A minibinder against the glycine cleavage protein GcvH

A tryptophan is the only aromatic residue at this site on GcvH, a glycine cleavage system protein from a Gammaproteobacteria bacterium. The strands around it are rich in glycine, serine and threonine, and the adjoining loops carry lysines and arginines.

Target sequence: MGIVKGCELPEDLYYHVDGNVWARLREDGSLDIGMTAYACSLAGQIVSFTPRKIGKTVRQDKSCGTVESGKWVGPVKAPVSGDIVAINEDVVADPGLINRDPYGAGWVVRMQPSSWETDRDSLLTGDAALAAFAARMEADGFGGC

Starting binder: ESLEEYIDREVEELVALTEDGDDIEYLRNLKRKFKRKAAEADPAEKPIYREQFEDFMADLAEEINQ

Folding the sequences together gives this model.
């Protein structure tokens, strides 16, 4: 388990650092997508998640869903281009799962990537991801999780 | 024009260009969320919500109109 400024960042995930989202590659080639612990710290308590519909094609960096917290409404940016193939209905019913278990039960959508090999090259994992988040947290003036 | 009226107008302009019913529903759900934040905002918060809204709409307009 990686930790940067008190924020958990599992080292075995792919990260879109600018979008502040993680992707977990599944055995079938699809990706579970979620918000990082850092994103949750910035957003505060999440009160709603509204996904795009199953079957929608979403390009990398575009919204695969909307997250609302007390003072913020913003996108979950897709870390890859692809199709939405599943929605975490537990998160739709209980959005606070994103805050309580961001890397487990708090996954939000599942995507089938259209160009995984290409899009993977734009993502970071392991020590490179931790270093990039450290730099982003410093640039953001973030005090820690 | 109030921030609420601005949000309503901008979303409905994009809806008018949108054929997919699921995308229309998504846009209108987003409109309701931003209008509620705008209605609850104090004067200092309104520019922040306006910027968040404009950024989100720019991305959605590009994505929906592909």
């Amino acid at each position: 388990m990686g930790i940067v400024k008190g924020c958990e960042l599992p080292e075995d995930l792919y990260y879109h650092v600018d979008g502040n989202v993680w992707a977990r590659l599944r055995e079938d080639g699809s990706l579970d997508i979620g918000m990082t612990a850092y994103a949750c710290s910035l957003a505060g308590q999440i009160v709603s998640f509204t996904p795009r519909k199953i079957g929608k094609t979403v390009r990398q960096d575009k919204s695969c869903g909307t997250v609302e917290s007390g003072k913020w409404v913003g996108p979950v940016k897709a870390p890859v281009s692809g199709d939405i193939v599943a929605i975490n209905e537990d998160v739709v019913a209980d959005p606070g799962l994103i805050n309580r278990d961001p890397y487990g039960a708090g996954w939000v959508v599942r995507m089938q990537p259209s160009s995984w090999e290409t899009d993977r090259d734009s993502l970071l994992t392991g020590d490179a991801a931790l270093a990039a988040f450290a730099a982003r947290m410093e640039a953001d003036g973030f005090g820690g999780c | 024009e109030s921030l609420e009226e601005y949000i309503d107008r901008e979303v409905e302009e994009l809806v008018a260009l949108t054929e997919d019913g699921d995308d229309i529903e998504y846009l209108r759900n987003l409109k309701r969320k931003f209008k509620r934040k705008a209605a609850e905002a104090d004067p200092a918060e309104k520019p922040i919500y306006r910027e968040q809204f404009e950024d989100f709409m720019a991305d959605l307009a590009e994505e929906i109109n592909q």

All structures and effects described here were computed rather than measured, with each outcome resting on how a predicted interface was rated.

The starting binder laid its second and third helices across the strands, with acidic side chains reaching toward the basic loops. A script chose the mutations, always in the binder, and each variant was compared with the template, meaning the best design up to that point.

1. Y26T, K37W and E63M together made the modelled interaction much weaker. In the template, Y26 on helix 2 lay against target T50, R52 and G65, binder K37 paired with target E68, and E63 on helix 3 paired with target R59. The variant could not be placed reliably, so its contacts are unknown. Losing an aromatic ring along with complementary charges was a plausible cause.

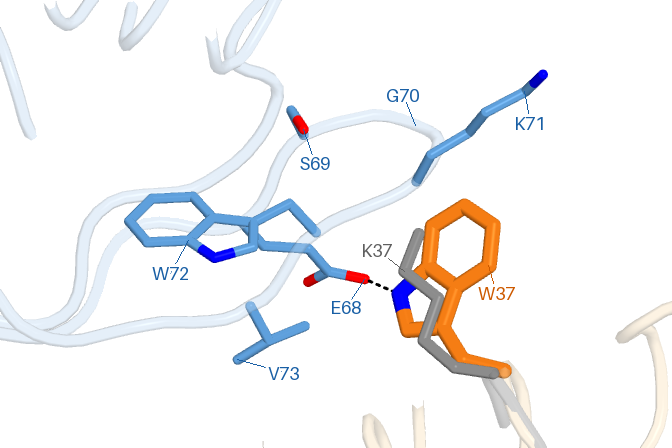
Binder mutation K37W is shown near target E68, S69, G70 and V73, with the old side chain gray, the new one orange and target residues blue. Each close-up shows one of several predicted models, with close polar atoms joined by dashes; a bond that most other predictions lack is treated as absent in the text.

2. With L30I and F56K, the predicted interaction was again far weaker. Binder L30 had only grazed the target, whereas F56 on helix 3 had covered target S63, T66, G74 and P75. No dependable binding mode emerged. A charged, flexible lysine probably suited that patch of small, neutral residues poorly, although its effect was not separated from that of L30I.

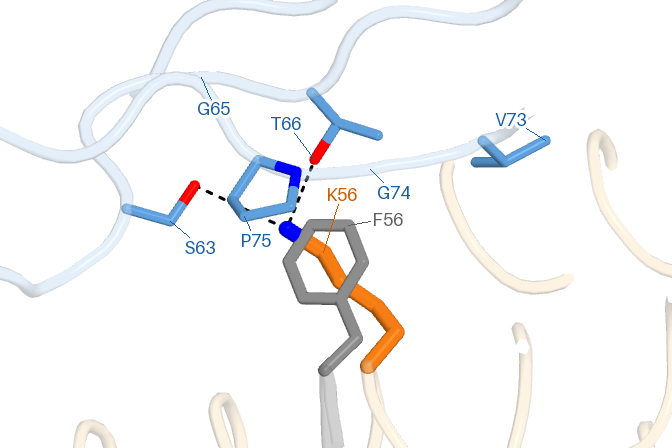
Binder mutation F56K is shown with target S63, T66, G74 and P75.

3. D8E, L30V and K33R left the modelled interaction about the same. Binder position 8, on helix 1, had no lasting target contact, and V30 stayed marginal. Binder K33 had hydrogen-bonded to target T50; the arginine bonded to target S48 instead, formed a salt bridge with E68 and leaned on V73. The rearrangement brought no net benefit, and the starting design remained the template.

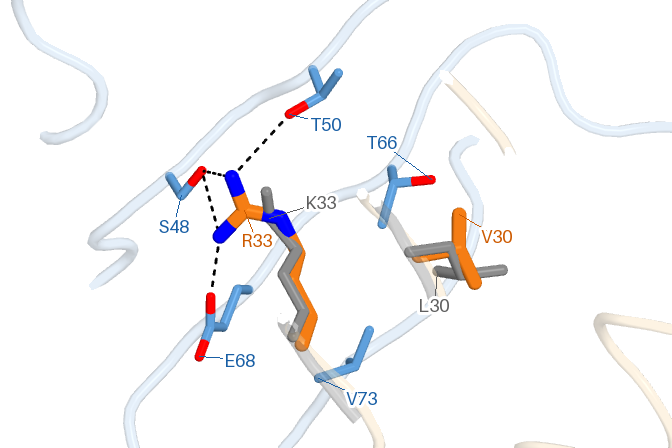
Binder mutations K33R and L30V appear beside target S48, T50, T66, E68 and V73.

4. Pairing Y26F with E62A weakened the modelled interaction. The ring at binder position 26 stayed against the target, but without its hydroxyl it gave up hydrogen bonds to target S63 and T66. Alanine at binder position 62 could not keep the salt bridge to target K62, and binder E63 lost its bridge to target R59. Either mutation could have accounted for the decline.

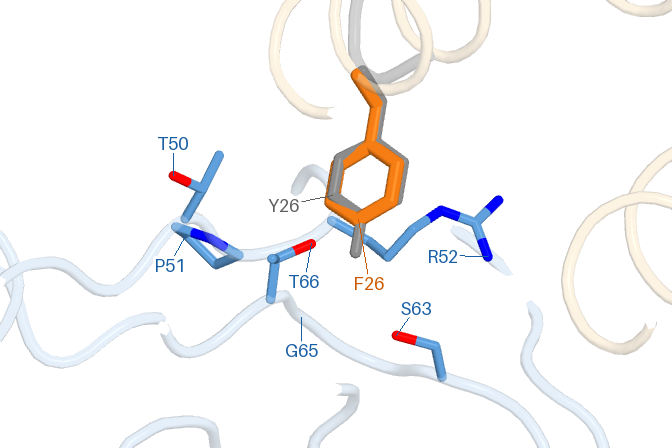
Binder mutation Y26F is drawn among target T50, P51, R52, S63, G65 and T66.

5. Y26F combined with F56Y made the modelled interaction much stronger, and this variant became the template. Binder F26 again lacked the hydrogen bonds to target S63 and T66, but Y56 now supplied them, also bonding to the target G65 backbone while preserving the ring's packing. In effect, a hydroxyl had moved from helix 2 to helix 3, where it seemed better placed, though F56Y was never tested alone. Binder Q52 also gained contacts with target W72 and the V73 backbone, and binder E63 switched its salt bridge from target R59 to R52.

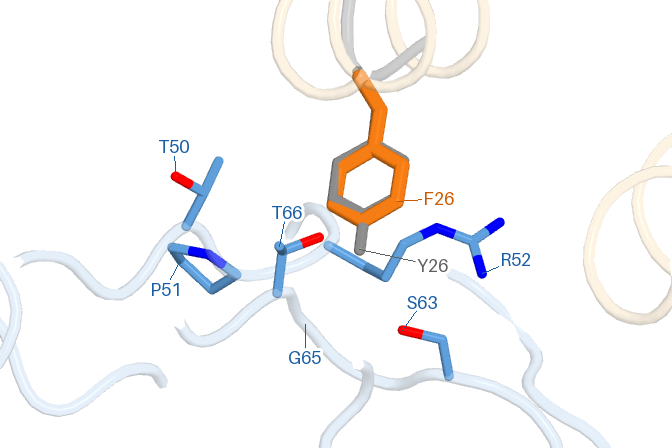
Binder mutation Y26F is seen with target T50, R52, S63, G65 and T66.

6. F34V and E62Y gave a far weaker predicted interaction. The smaller side chain at binder position 34 still touched target V73, while the tyrosine rested on target R59 and K62 in place of the salt bridge to K62. Binder Q52 lost its bond to the target V73 backbone, and binder E63 its bridge to target R52. Lost charge pairing and reduced hydrophobic bulk may both have contributed.

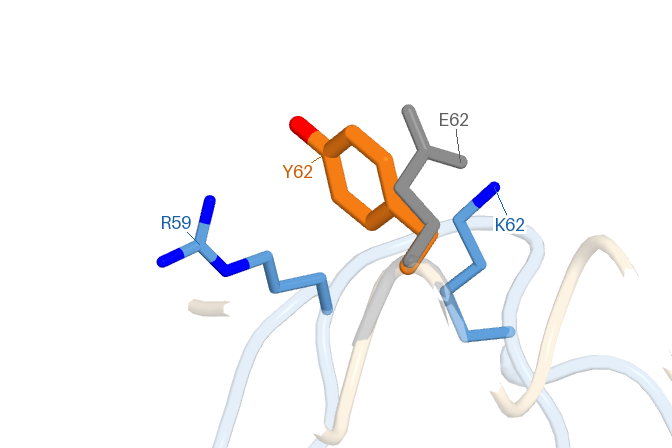
Binder mutation E62Y is shown next to target R59 and K62.

7. The variant carrying D22T, N29T and Q52R had a weaker modelled interaction. Both threonines behaved much like their predecessors, the first lying against target K53 and the second brushing target T50. The new arginine stayed on target W72 but bonded to the backbone of K71 rather than V73. These small shifts did not clearly explain the result; making the binder less negative beside a basic surface was one possibility.

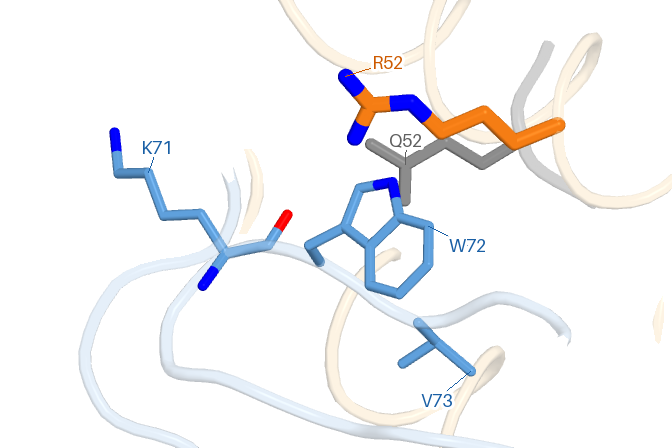
Binder mutation Q52R appears with target K71, W72 and V73.

8. After D23H and F34I, the modelled interaction weakened sharply. Binder D23, near the start of helix 2, had formed salt bridges with target R52 and K56, and histidine offered them only hydrogen bonds. Binder I34 still met target V73, but binder Q52 lost its bond to that residue's backbone, as in variant 6. The acid, the phenyl ring or both were probably important.

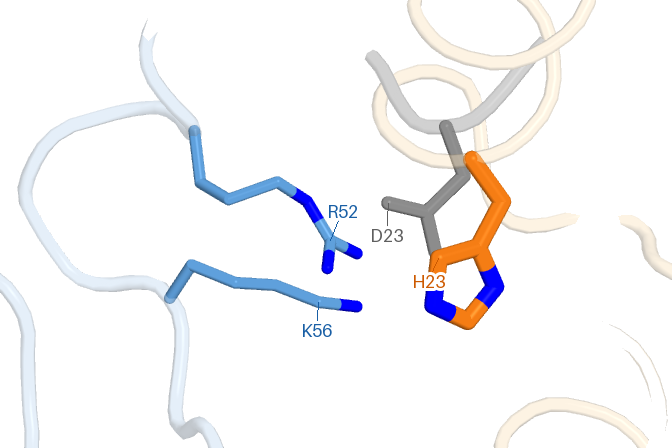
Binder mutation D23H is drawn beside target R52 and K56.

9. K33P with E62L produced a weaker modelled interaction. Proline kept contact with target E68 and V73 but dropped the hydrogen bond to T50, and leucine hardly reached target K62, the glutamate's former partner. Binder K37 also lost some of its hold on target E68 and G70. A proline within helix 2 may have strained it, and new salt bridges to target K53 evidently did not compensate.

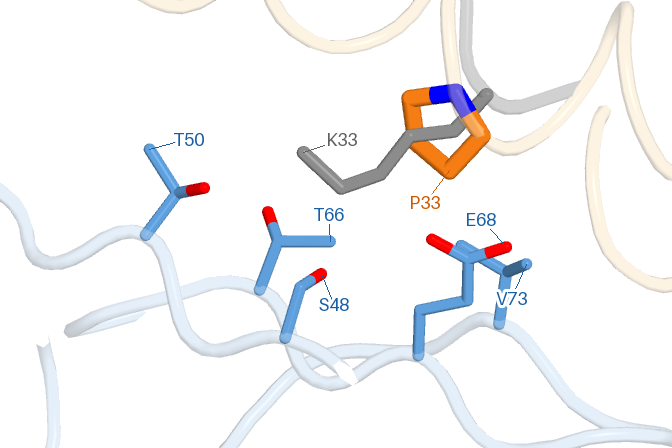
Binder mutation K33P is shown among target S48, T50, T66, E68 and V73.

10. G21P, N29D and D59I strengthened the modelled interaction, and all three were carried into the new template. Binder D29 hydrogen-bonded to target T50, which the asparagine had only skimmed. Binder I59 traded a salt bridge with target K62 for packing, presumably along the lysine's hydrocarbon stem. Binder P21 made no persistent contact, but proline often suits a helix's first turn, and nearby D22 and E25 gained salt bridges to target R52 and K53, respectively. The gain could not be assigned to any one mutation.

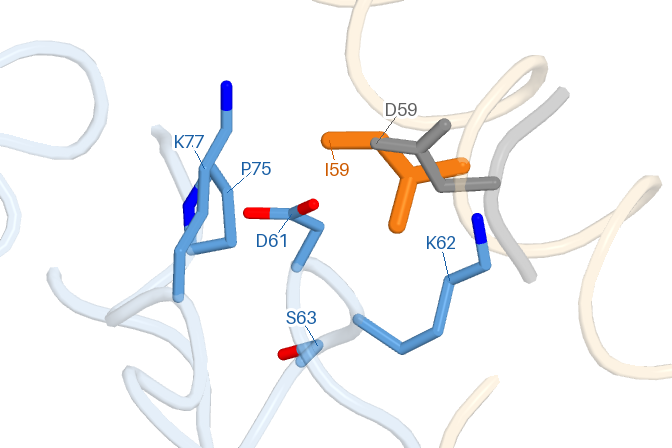
Binder mutation D59I is seen with target D61, K62, S63, P75 and K77.

11. V11A, L30V and K33R made no appreciable difference to the predicted interaction. Binder position 11 stayed outside the interface, and V30 only grazed target T66. Binder R33 kept the bond to target T50 and added contacts with S48 and V73 and a salt bridge to E68. Elsewhere, binder D20 lost its bridge to target K56, and binder Y56 its bond to target G65. As in variant 3, the arginine's extra reach brought no evident advantage, and the template was retained.

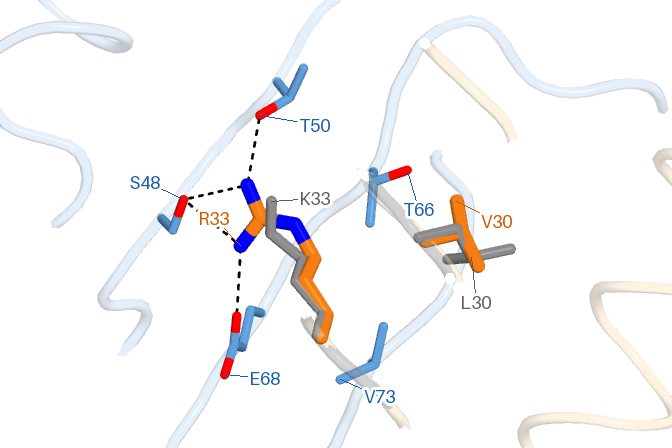
Binder mutations K33R and L30V are drawn with target S48, T50, T66, E68 and V73.

12. Introducing F26M, D29T and Y56D left the modelled interaction far weaker. In the template, binder F26 lay on target R52, S63 and G65, binder D29 bonded to target T50, and binder Y56 both covered and bonded to target S63 and T66. The prediction found no trustworthy placement for the variant. Removing both central rings likely stripped away too much packing surface.

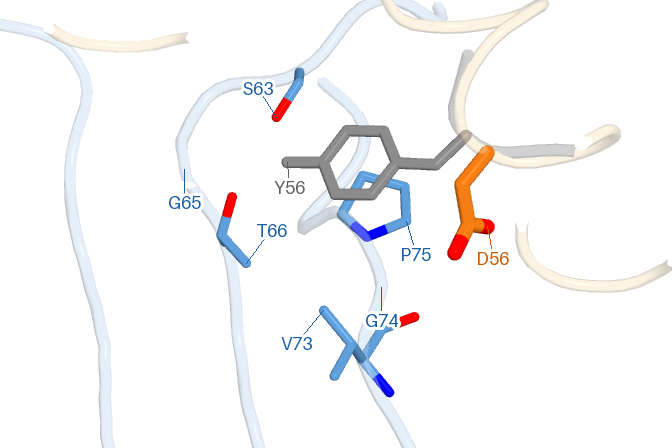
Binder mutation Y56D is overlaid on the template's pose beside target S63, G65, T66, G74 and P75.

13. A weaker modelled interaction was the result of E25A, L30V and Y56H. Histidine still lay on target T66, G74 and P75 but made none of the tyrosine's hydrogen bonds, perhaps because it was too short. Alanine removed the salt bridge to target K53. Since L30V had appeared in two neutral variants, the other mutations were the likelier causes.

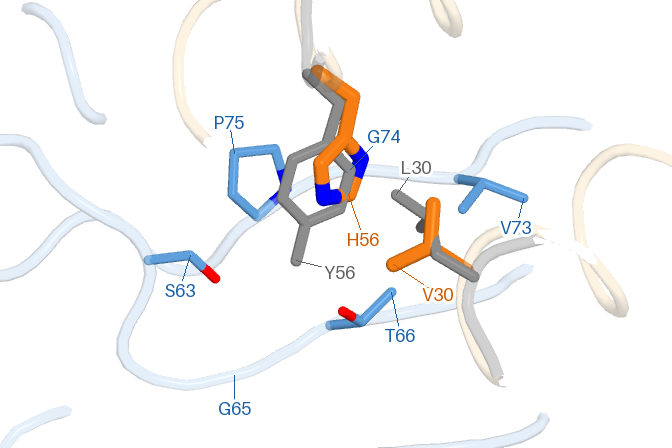
Binder mutations Y56H and L30V appear near target S63, T66, V73, G74 and P75.

14. D22W, F26M and E62A also weakened the predicted interaction. The tryptophan stayed against target K53 but could not replace the salt bridge to R52. Methionine touched only target R52, giving up the ring's contacts with S63 and G65, and alanine again broke the pairing with target K62. The cost may have been shared between thinner central packing and lost charges at the edges.

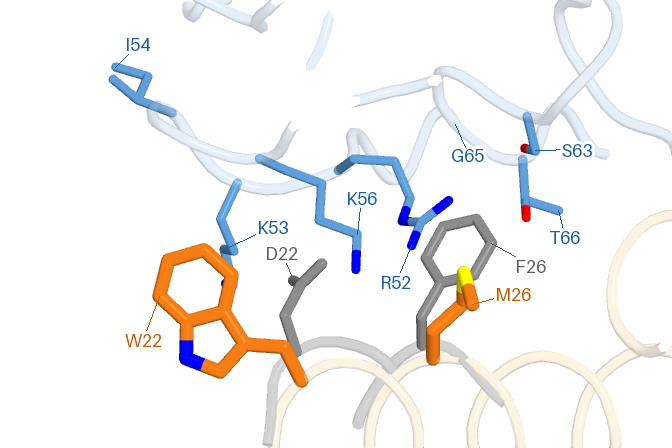
Binder mutations F26M and D22W are shown with target R52, K53, K56, S63 and G65.

15. With F26Y, F34V and E63G, the modelled interaction became much weaker. The restored tyrosine hydrogen-bonded to target T66, while binder Y56 lost its bond to the target G65 backbone. That bond had also vanished in neutral variant 11, so it was little evidence of competing hydroxyls. Glycine abandoned target R52 and K62 and may have loosened helix 3. Binder V34 still touched target V73, but once more binder Q52 lost its backbone bond there.

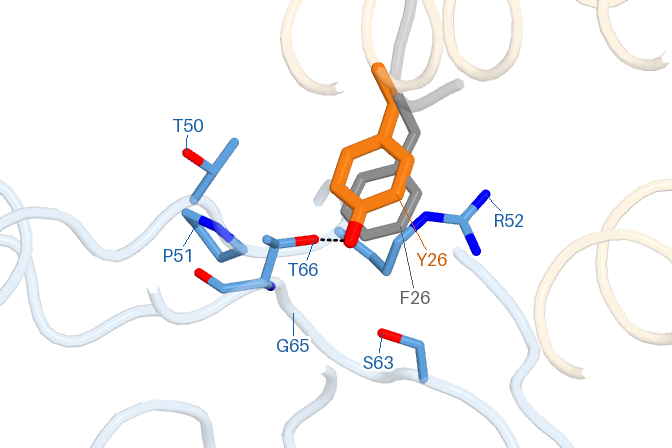
Binder mutation F26Y is drawn among target T50, R52, S63, G65 and T66.

16. D23Q, I59W and E63Q greatly weakened the modelled interaction. Binder D23 had paired with target R52 and K56, binder E63 with target R52, and binder I59 had rested on target K62. The variant's position on the target was too uncertain to read new contacts. Neutralizing both acids probably removed useful attraction, and the bulky tryptophan may have been hard to accommodate.

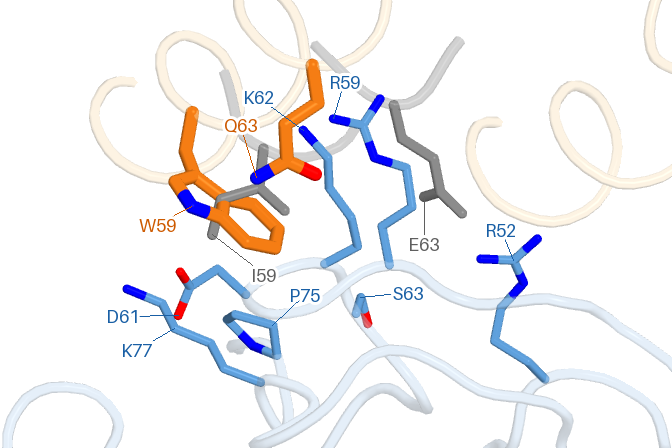
Binder mutations I59W and E63Q appear beside target R52, R59, K62 and P75.

The best design was variant 10, which carried G21P, Y26F, N29D, F56Y and D59I and had a much stronger predicted interaction than the starting binder.

Final binder: ESLEEYIDREVEELVALTEDPDDIEFLRDLKRKFKRKAAEADPAEKPIYREQFEDYMAILAEEINQ

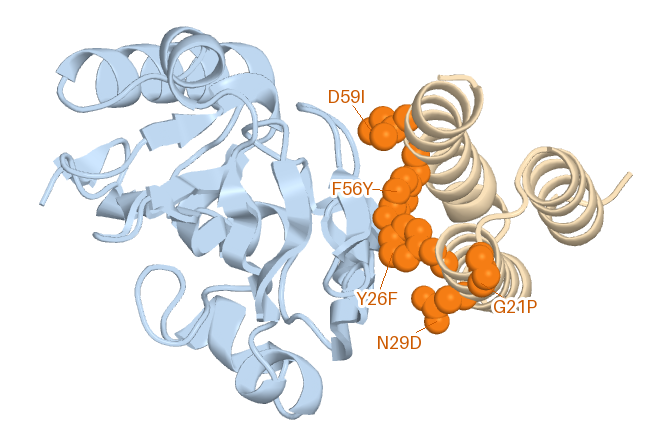
The final complex is shown with the target pale blue, the binder pale orange and side chains that differ from the start as orange spheres.

The predictions favored aromatic rings at binder positions 26 and 56, covering the small residues around target S63, G65, T66 and G74. The best pairing was F26 with Y56, whose hydroxyl bonded into that patch. Toward target V73 and W72, the best design kept binder F34 and Q52, with binder K33, R36 and K37 engaging target E68. Around this core, the predictions favored acids at binder positions 22, 23, 25, 62 and 63, facing target R52, K53, K56 and K62. Binder position 59 did not need its acid, since isoleucine there did well alongside P21 and D29.

Conservative changes at binder positions 8, 11, 30 and 33 were tolerated. The changes to avoid, all inferred from combined mutations, were replacing the rings at 26, 34 or 56 with smaller or nonaromatic side chains, neutralizing the favored acids, and putting proline at 33 or glycine at 63 within the binding helices.